# Side-chain swaps in a minibinder for an Archangium carrier protein

The binder covers a patch of helices and loops on a carrier domain-containing protein from Archangium, where nonpolar side chains lie among polar and charged ones.

Target sequence: MDRNQFEDRLLTFIRKLCVENGITADIGRDTALFENRLINSMRIIDLMGFIESELSIEVPEDKLTMNFFRTPRVISDTFCPLGGDAKA

Starting binder, 68 residues long: SPEAREVAALERRLPPAKRRRFQRRWGRFAPLARPILYREIEHQGITEEEGARMFAEKKRELLRRALQ

The two are predicted to dock like this:
Amino acid sequence: MDRNQFEDRLLTFIRKLCVENGITADIGRDTALFENRLINSMRIIDLMGFIESELSIEVPEDKLTMNFFRTPRVISDTFCPLGGDAKA
Amino acid sequence: SPEAREVAALERRLPPAKRRRFQRRWGRFAPLARPILYREIEHQGITEEEGARMFAEKKRELLRRALQ
Repeated sequence: MDRNQFEDRLLTFIRKLCVENGITADIGRDTALFENRLINSMRIIDLMGFIESELSIEVPEDKLTMNFFRTPRVISDTFCPLGGDAKA
Repeated sequence: SPEAREVAALERRLPPAKRRRFQRRWGRFAPLARPILYREIEHQGITEEEGARMFAEKKRELLRRALQ
């Protein structure tokens, strides 16, 4: 899965999570997810599950910090290289 | 508690390979989610008891999905 395709799906997923939780926000690739309360302690669990499922990876232990999830761009930049394009 | 027993029962229903994979993933969620929860407690009025209940409910949700 290429970076742009993953990022589009990621943005769609985050917007869906926000709608399900009654949150209205304009979400772009550089939107600060925690500062704007779009992702919280529960939604980060769903977000991590989405990332691992879409890219067929396990998030490495040294990436299990908030800084690597701060924006959709940071997420895709950090994790797409780990999944590669054809990983099963 | 009845909730804790339900979660444990669901976990035991997973096939062994899936159970080990779930347990590893869940164990990785806490280090990521807990600092975020502490910010919520500090700034948004969530109690520690509410946080624990939220995490137990989330684990149950994920277990039910894994059992499908």

All structures and outcomes here are computed, and none has been checked by experiment. Each trial makes one or more swaps in the template, the best binder so far.

## Phe29Ile

How does Phe29Ile change predicted binding to the target?

It erodes binding, so the template stands. In the binder's second helix, either side chain meets target Ile45 and Met48, but binder Arg39 and Gln44 lose their contacts. Isoleucine branches close to the backbone and may fit this helical position awkwardly.

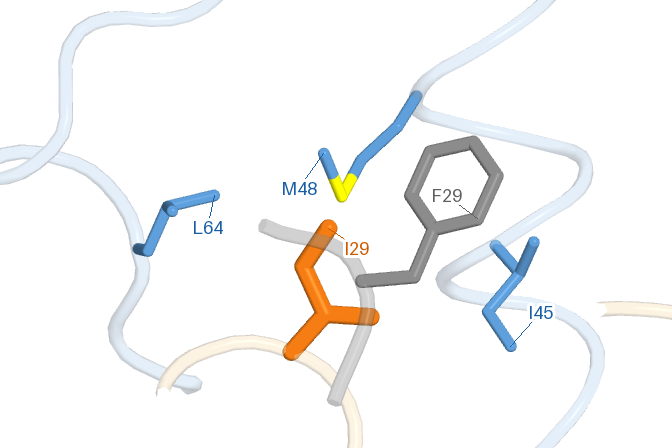
Phe29Ile, with the old side chain in gray, the new one in orange, and target Ile45, Met48 and Leu64 in blue. Only one of the repeated predictions is pictured each time, with dashes for its possible hydrogen bonds; some don't hold up in repeat predictions, and the text doesn't count them.

## Arg28Tyr/Leu32Gly

How does binding shift, if at all, with Arg28Tyr/Leu32Gly?

Predicted binding shifts sharply downward, and the pair is dropped. In the template's second helix, Arg28 forms a salt bridge with target Glu52, while Leu32 nestles against target Ile44, Met48, Thr65 and Phe69. The variant cannot be placed reliably. Losing either the charge or the nonpolar bulk could be responsible.

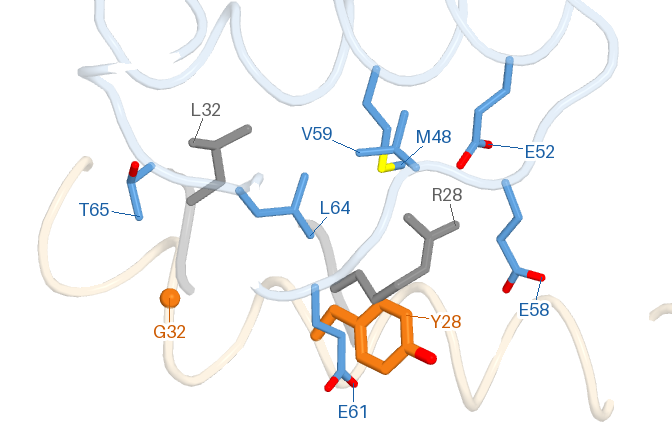
Arg28Tyr/Leu32Gly, with target residues including Met48, Glu52, Glu58 and Thr65.

## Arg28Leu/Gln44Asp

Is predicted binding preserved, improved or reduced following Arg28Leu/Gln44Asp?

It is reduced, and neither swap is kept. Binder Leu28 meets target Glu61 and Leu64 in place of Glu52 and Glu58. In a binder loop, Asp44 turns a simple contact with target Arg37 into a salt bridge. That gain may not repay the lost bridge to Glu52, though the swaps are not tested separately.

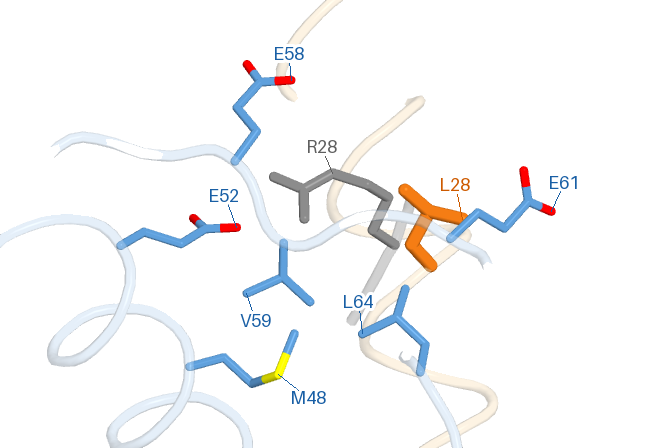
Arg28Leu, with target residues including Glu52, Glu58, Glu61 and Leu64.

## Phe29Asn

Consider Phe29Asn. Does it raise, lower or preserve binding?

It roughly preserves predicted binding, and the template keeps Phe29. The small, polar asparagine gives up target Ile45 and Met48, while binder Arg21 and Arg24 gain salt bridges to target Glu58 and Glu61, respectively. These may offset the lost packing.

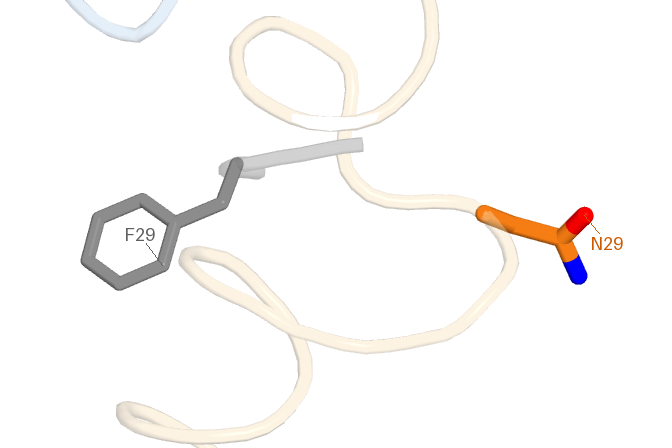
Phe29Asn, with the old binder laid onto the new pose and no target residue near enough to draw.

## Glu40Lys

Is Glu40Lys good news, bad news or neither for binding?

It is very bad news for predicted binding, so Glu40 stays. This second-helix glutamate hydrogen bonds to the side chain and backbone of target Ser41. With lysine, no trustworthy bound arrangement emerges, plausibly because its positive tip cannot accept hydrogen bonds.

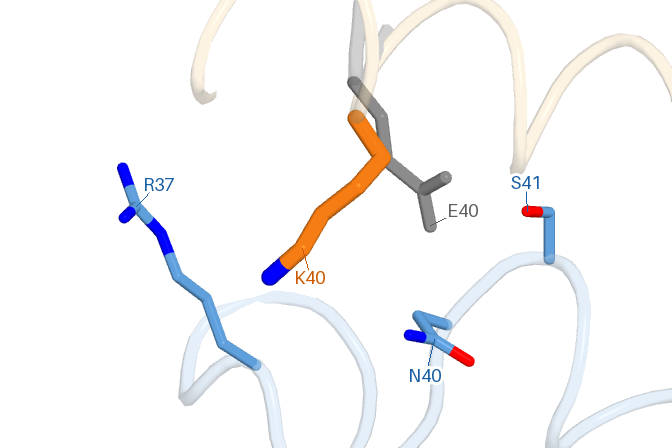
Glu40Lys laid onto the template's pose, beside target Arg37, Asn40 and Ser41.

## Ala33Gly/Arg39Met

What does Ala33Gly/Arg39Met do to binding?

It leaves predicted binding about as it is, and the template is unchanged. These second-helix positions let go of target Ile45 and Met66, respectively. The binder resettles with its Arg25 against target Ile45, Met48 and Gly49, which may compensate.

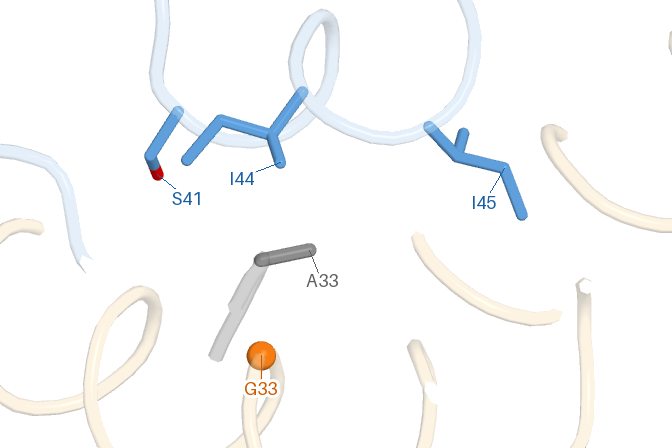
Ala33Gly, near target Ser41, Ile44 and Ile45.

## Phe55Met

Which way, if any, does binding shift with Phe55Met?

It shifts upward in the prediction, and this variant becomes the template. Both residues touch target Met42 from the binder's third helix, and binder Arg65 gains a salt bridge to target Asp46. The more flexible methionine may let that helix settle more favorably.

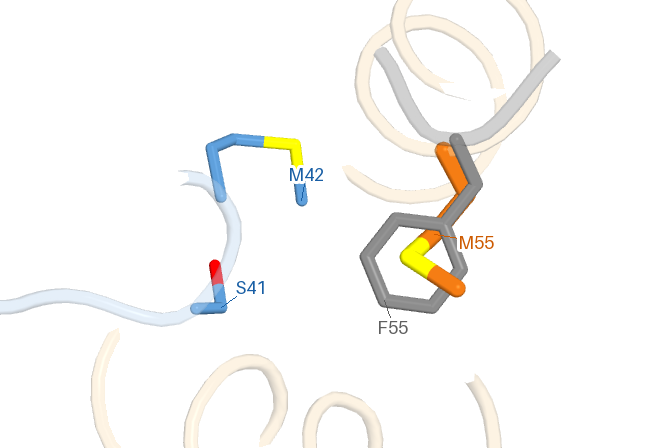
Phe55Met, beside target Ser41 and Met42.

## Pro31Phe/Glu57Asp

After Pro31Phe/Glu57Asp, is binding preserved, improved or reduced?

Modelled binding is improved, and both swaps carry forward. In the second helix, Phe31 reaches target Leu64, where proline had no lasting partner. Binder Arg28 also gains a hydrogen bond to the backbone of target Val59. Third-helix position 57 makes no stable contact with either side chain. Added packing and a more regular helix are plausible causes, but neither swap can be credited alone.

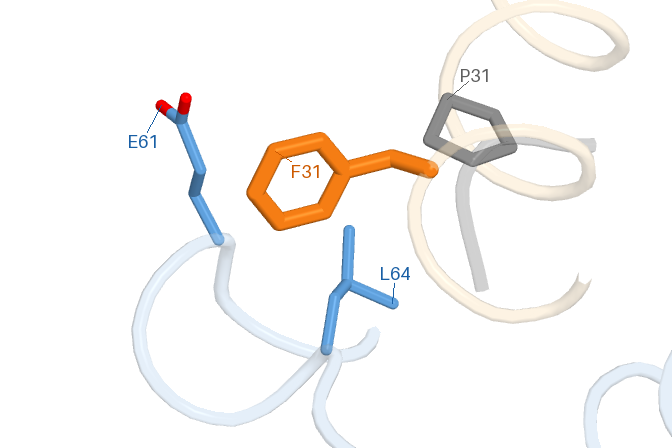
Pro31Phe, beside target Glu61 and Leu64.

## Phe29Ile/Ile36Tyr

Take Phe29Ile/Ile36Tyr. Does it raise, lower or preserve predicted binding?

It lowers it greatly, and the pair is discarded. Second-helix Ile36 fits among target Phe34, Ser41, Ile44 and Met66, whereas tyrosine keeps only Ser41 and Met66. Binder position 29 trades target Ile44 for Met48 and Leu64. The binder moves, and its Arg28 loses the bridge to target Glu52. Tyrosine may be too bulky, although Phe29Ile also hurts on its own in the starting design.

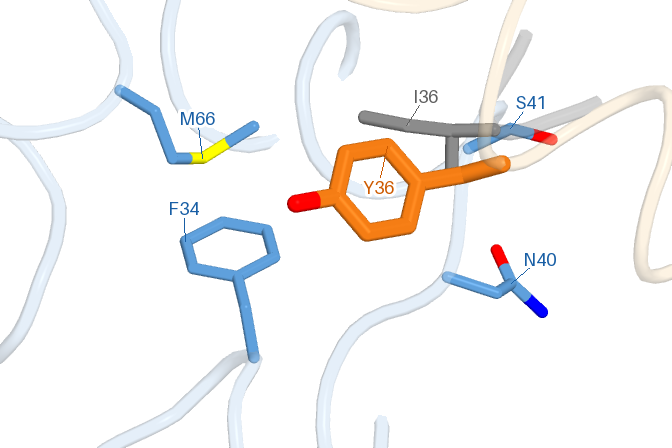
Ile36Tyr, with the old binder laid onto the new pose, near target Phe34, Asn40, Ser41 and Met66.

## Glu40Val/Lys58Ala

What sort of news is Glu40Val/Lys58Ala for binding?

The prediction is very bad news, and the template stands. Valine cannot reproduce Glu40's hydrogen bonds to target Ser41, and alanine removes most of the third-helix side chain that rests on target Met42. The variant has no dependable placement, so either loss may matter.

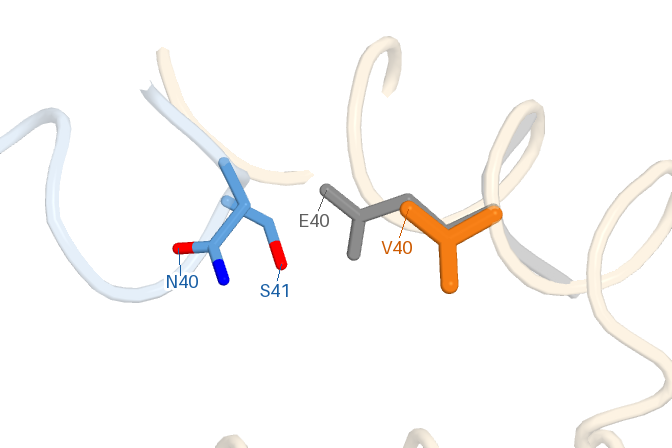
Glu40Val laid onto the template's pose, beside target Asn40 and Ser41.

## Pro35Gln

Briefly, how does Pro35Gln change binding?

It boosts predicted binding greatly and joins the template. The proline has no stable target contact and glutamine only grazes target Leu64, so direct contact explains little. Replacing proline restores a backbone hydrogen-bond donor, which may steady the second helix. Along that helix, Trp26 regains target Ile45, and Phe29 exchanges target Ile44 for Met48 and Gly49.

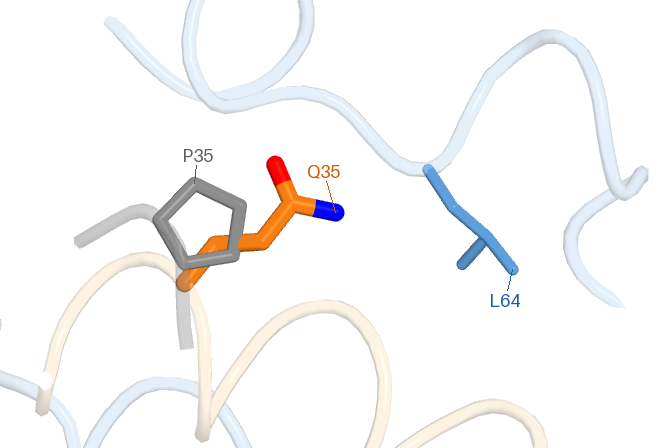
Pro35Gln, near target Leu64.

## Phe29Tyr

Does binding shift with Phe29Tyr, and if so, how?

Computed binding hardly shifts, and Phe29 remains. Both rings lie against target Ile45, Met48, Gly49 and Glu52. Tyrosine adds a hydrogen bond to Glu52, but binder Arg28 loses its bond to the backbone of target Val59, perhaps an even trade.

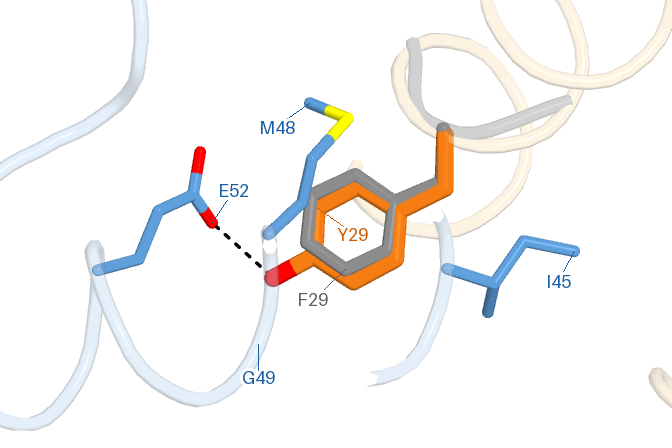
Phe29Tyr, with target Ile45, Met48, Gly49 and Glu52.

## Lys58Phe

Does Lys58Phe leave predicted binding preserved, improved or reduced?

It is greatly reduced, so lysine stays. In the current template, Lys58 lies along target Met42 and Ile45 and forms a salt bridge with target Asp46. Phenylalanine touches target Ser41 and Met42 but loses Ile45 and the bridge. The site seems to suit a flexible chain with a positive end.

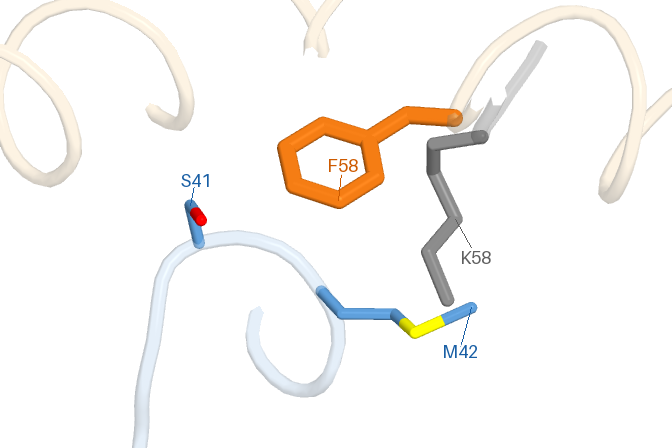
Lys58Phe, with the old binder laid onto the new pose, beside target Ser41 and Met42.

## Leu37Ser

Consider Leu37Ser. Is it expected to raise, lower or preserve binding?

It is expected to lower it, and the template keeps leucine. From the second helix, Leu37 rests against target Ser41, which the shorter serine scarcely reaches. Leucine may supply useful packing and shelter the nearby hydrogen bonds of binder Glu40.

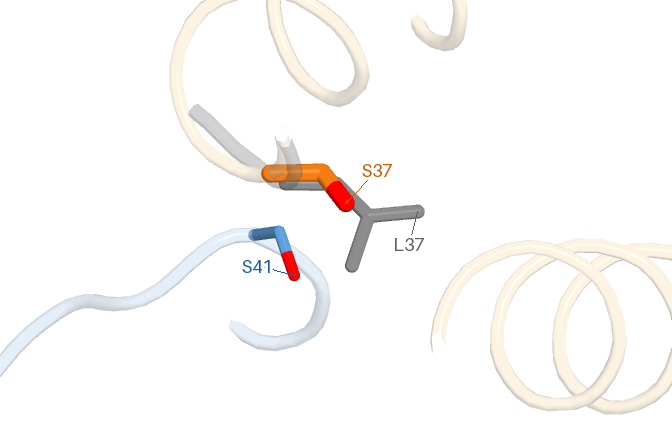
Leu37Ser, beside target Ser41.

## Leu32Ser/Leu62Tyr

Does Leu32Ser/Leu62Tyr bring good news, bad news or neither?

It brings very bad news for predicted binding, and both swaps are set aside. Binder Leu32 sits among target Ile44, Met48, Thr65, Met66 and Phe69, while third-helix Leu62 only brushes target Ile45. The variant's complex is too uncertain to read. A small polar residue probably suits Leu32's largely nonpolar surroundings poorly, but the tyrosine may contribute too.

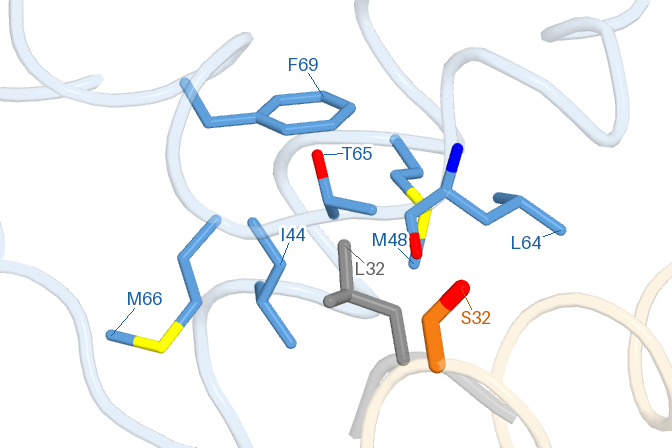
Leu32Ser laid onto the template's pose, with target residues including Ile44, Met48, Met66 and Phe69.

## Ile36Arg

What does Ile36Arg do to binding?

It severely erodes predicted binding and is not kept. Binder Ile36 contacts target Phe34, Asn40, Ser41, Ile44 and Met66, of which arginine retains only Met66. Binder Phe29 also loses much of its packing. A long, charged chain appears ill suited to a site that holds compact isoleucine.

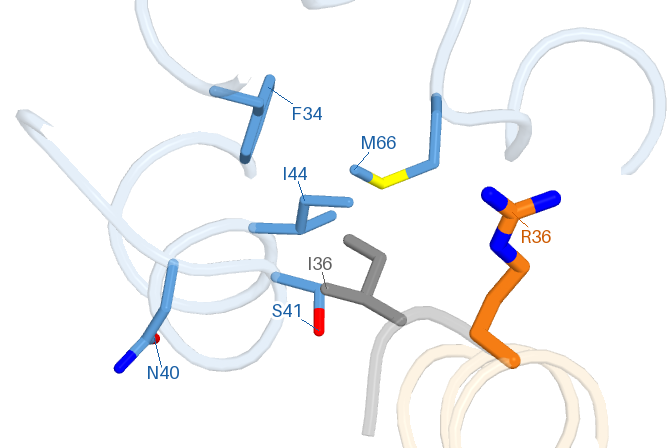
Ile36Arg, with target Phe34, Asn40, Ser41, Ile44 and Met66.

## Leu32Tyr/Ala33Val

How, if at all, does binding shift with Leu32Tyr/Ala33Val?

Predicted binding shifts far downward, and the template stands. Both swaps enlarge second-helix side chains already touching the target: Leu32 at the patch around target Met48, and Ala33 at target Ile45. Crowding is plausible, but no reliable complex is available to show it or to separate the swaps.

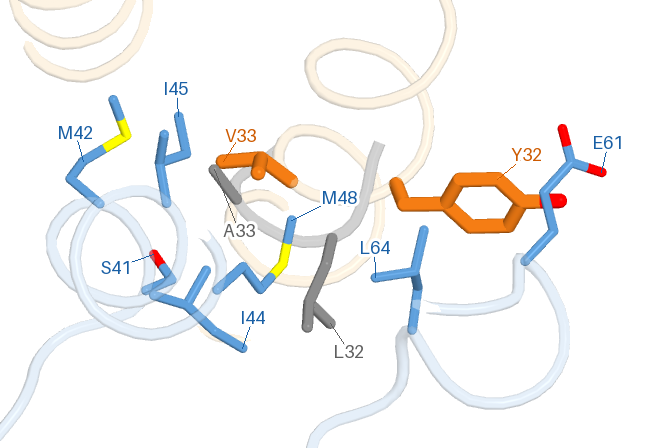
Leu32Tyr/Ala33Val, with target residues including Ile44, Ile45, Met48 and Leu64.

## The design with Pro31Phe/Pro35Gln/Phe55Met/Glu57Asp

The best design overall carries these swaps and is predicted to bind far better than the start.

Its sequence: SPEAREVAALERRLPPAKRRRFQRRWGRFAFLARQILYREIEHQGITEEEGARMMADKKRELLRRALQ

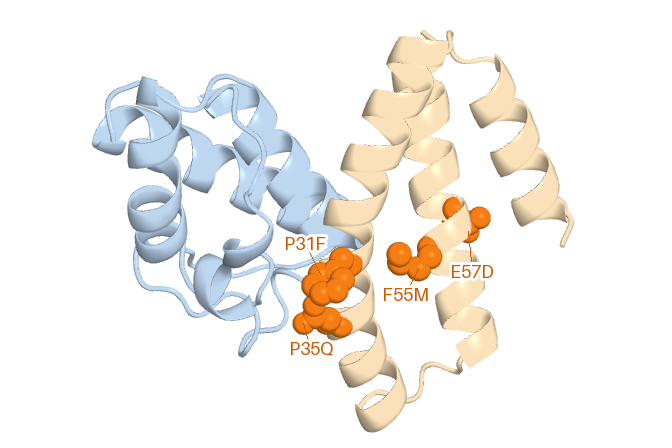
The whole final complex, with the target in pale blue, the binder in pale orange, and side chains that differ from the start as orange spheres.

The predictions favor a second helix that presents medium-sized nonpolar side chains, Leu32 and Ile36, to the target surface around Ile44 and Met66. They also favor a hydrogen-bond acceptor, Glu40, at target Ser41, with binder Leu37 alongside. Long, positive side chains suit binder positions 58 and 28, facing target Asp46 and Glu52, though the evidence for Arg28 comes only from paired swaps.

Methionine is preferred to phenylalanine at binder position 55, and glutamine to proline at 35, although neither makes a firm contact in the final complex. Phe31 is favored in company with Asp57. Binder position 29 tolerates tyrosine or asparagine but fares worse with isoleucine.

The predictions argue against reversing the charge of Glu40, putting phenylalanine in place of Lys58, shrinking Leu37 to serine or placing arginine at 36. Paired swaps further caution against tyrosine at 36 and against anything much smaller or larger than leucine at 32.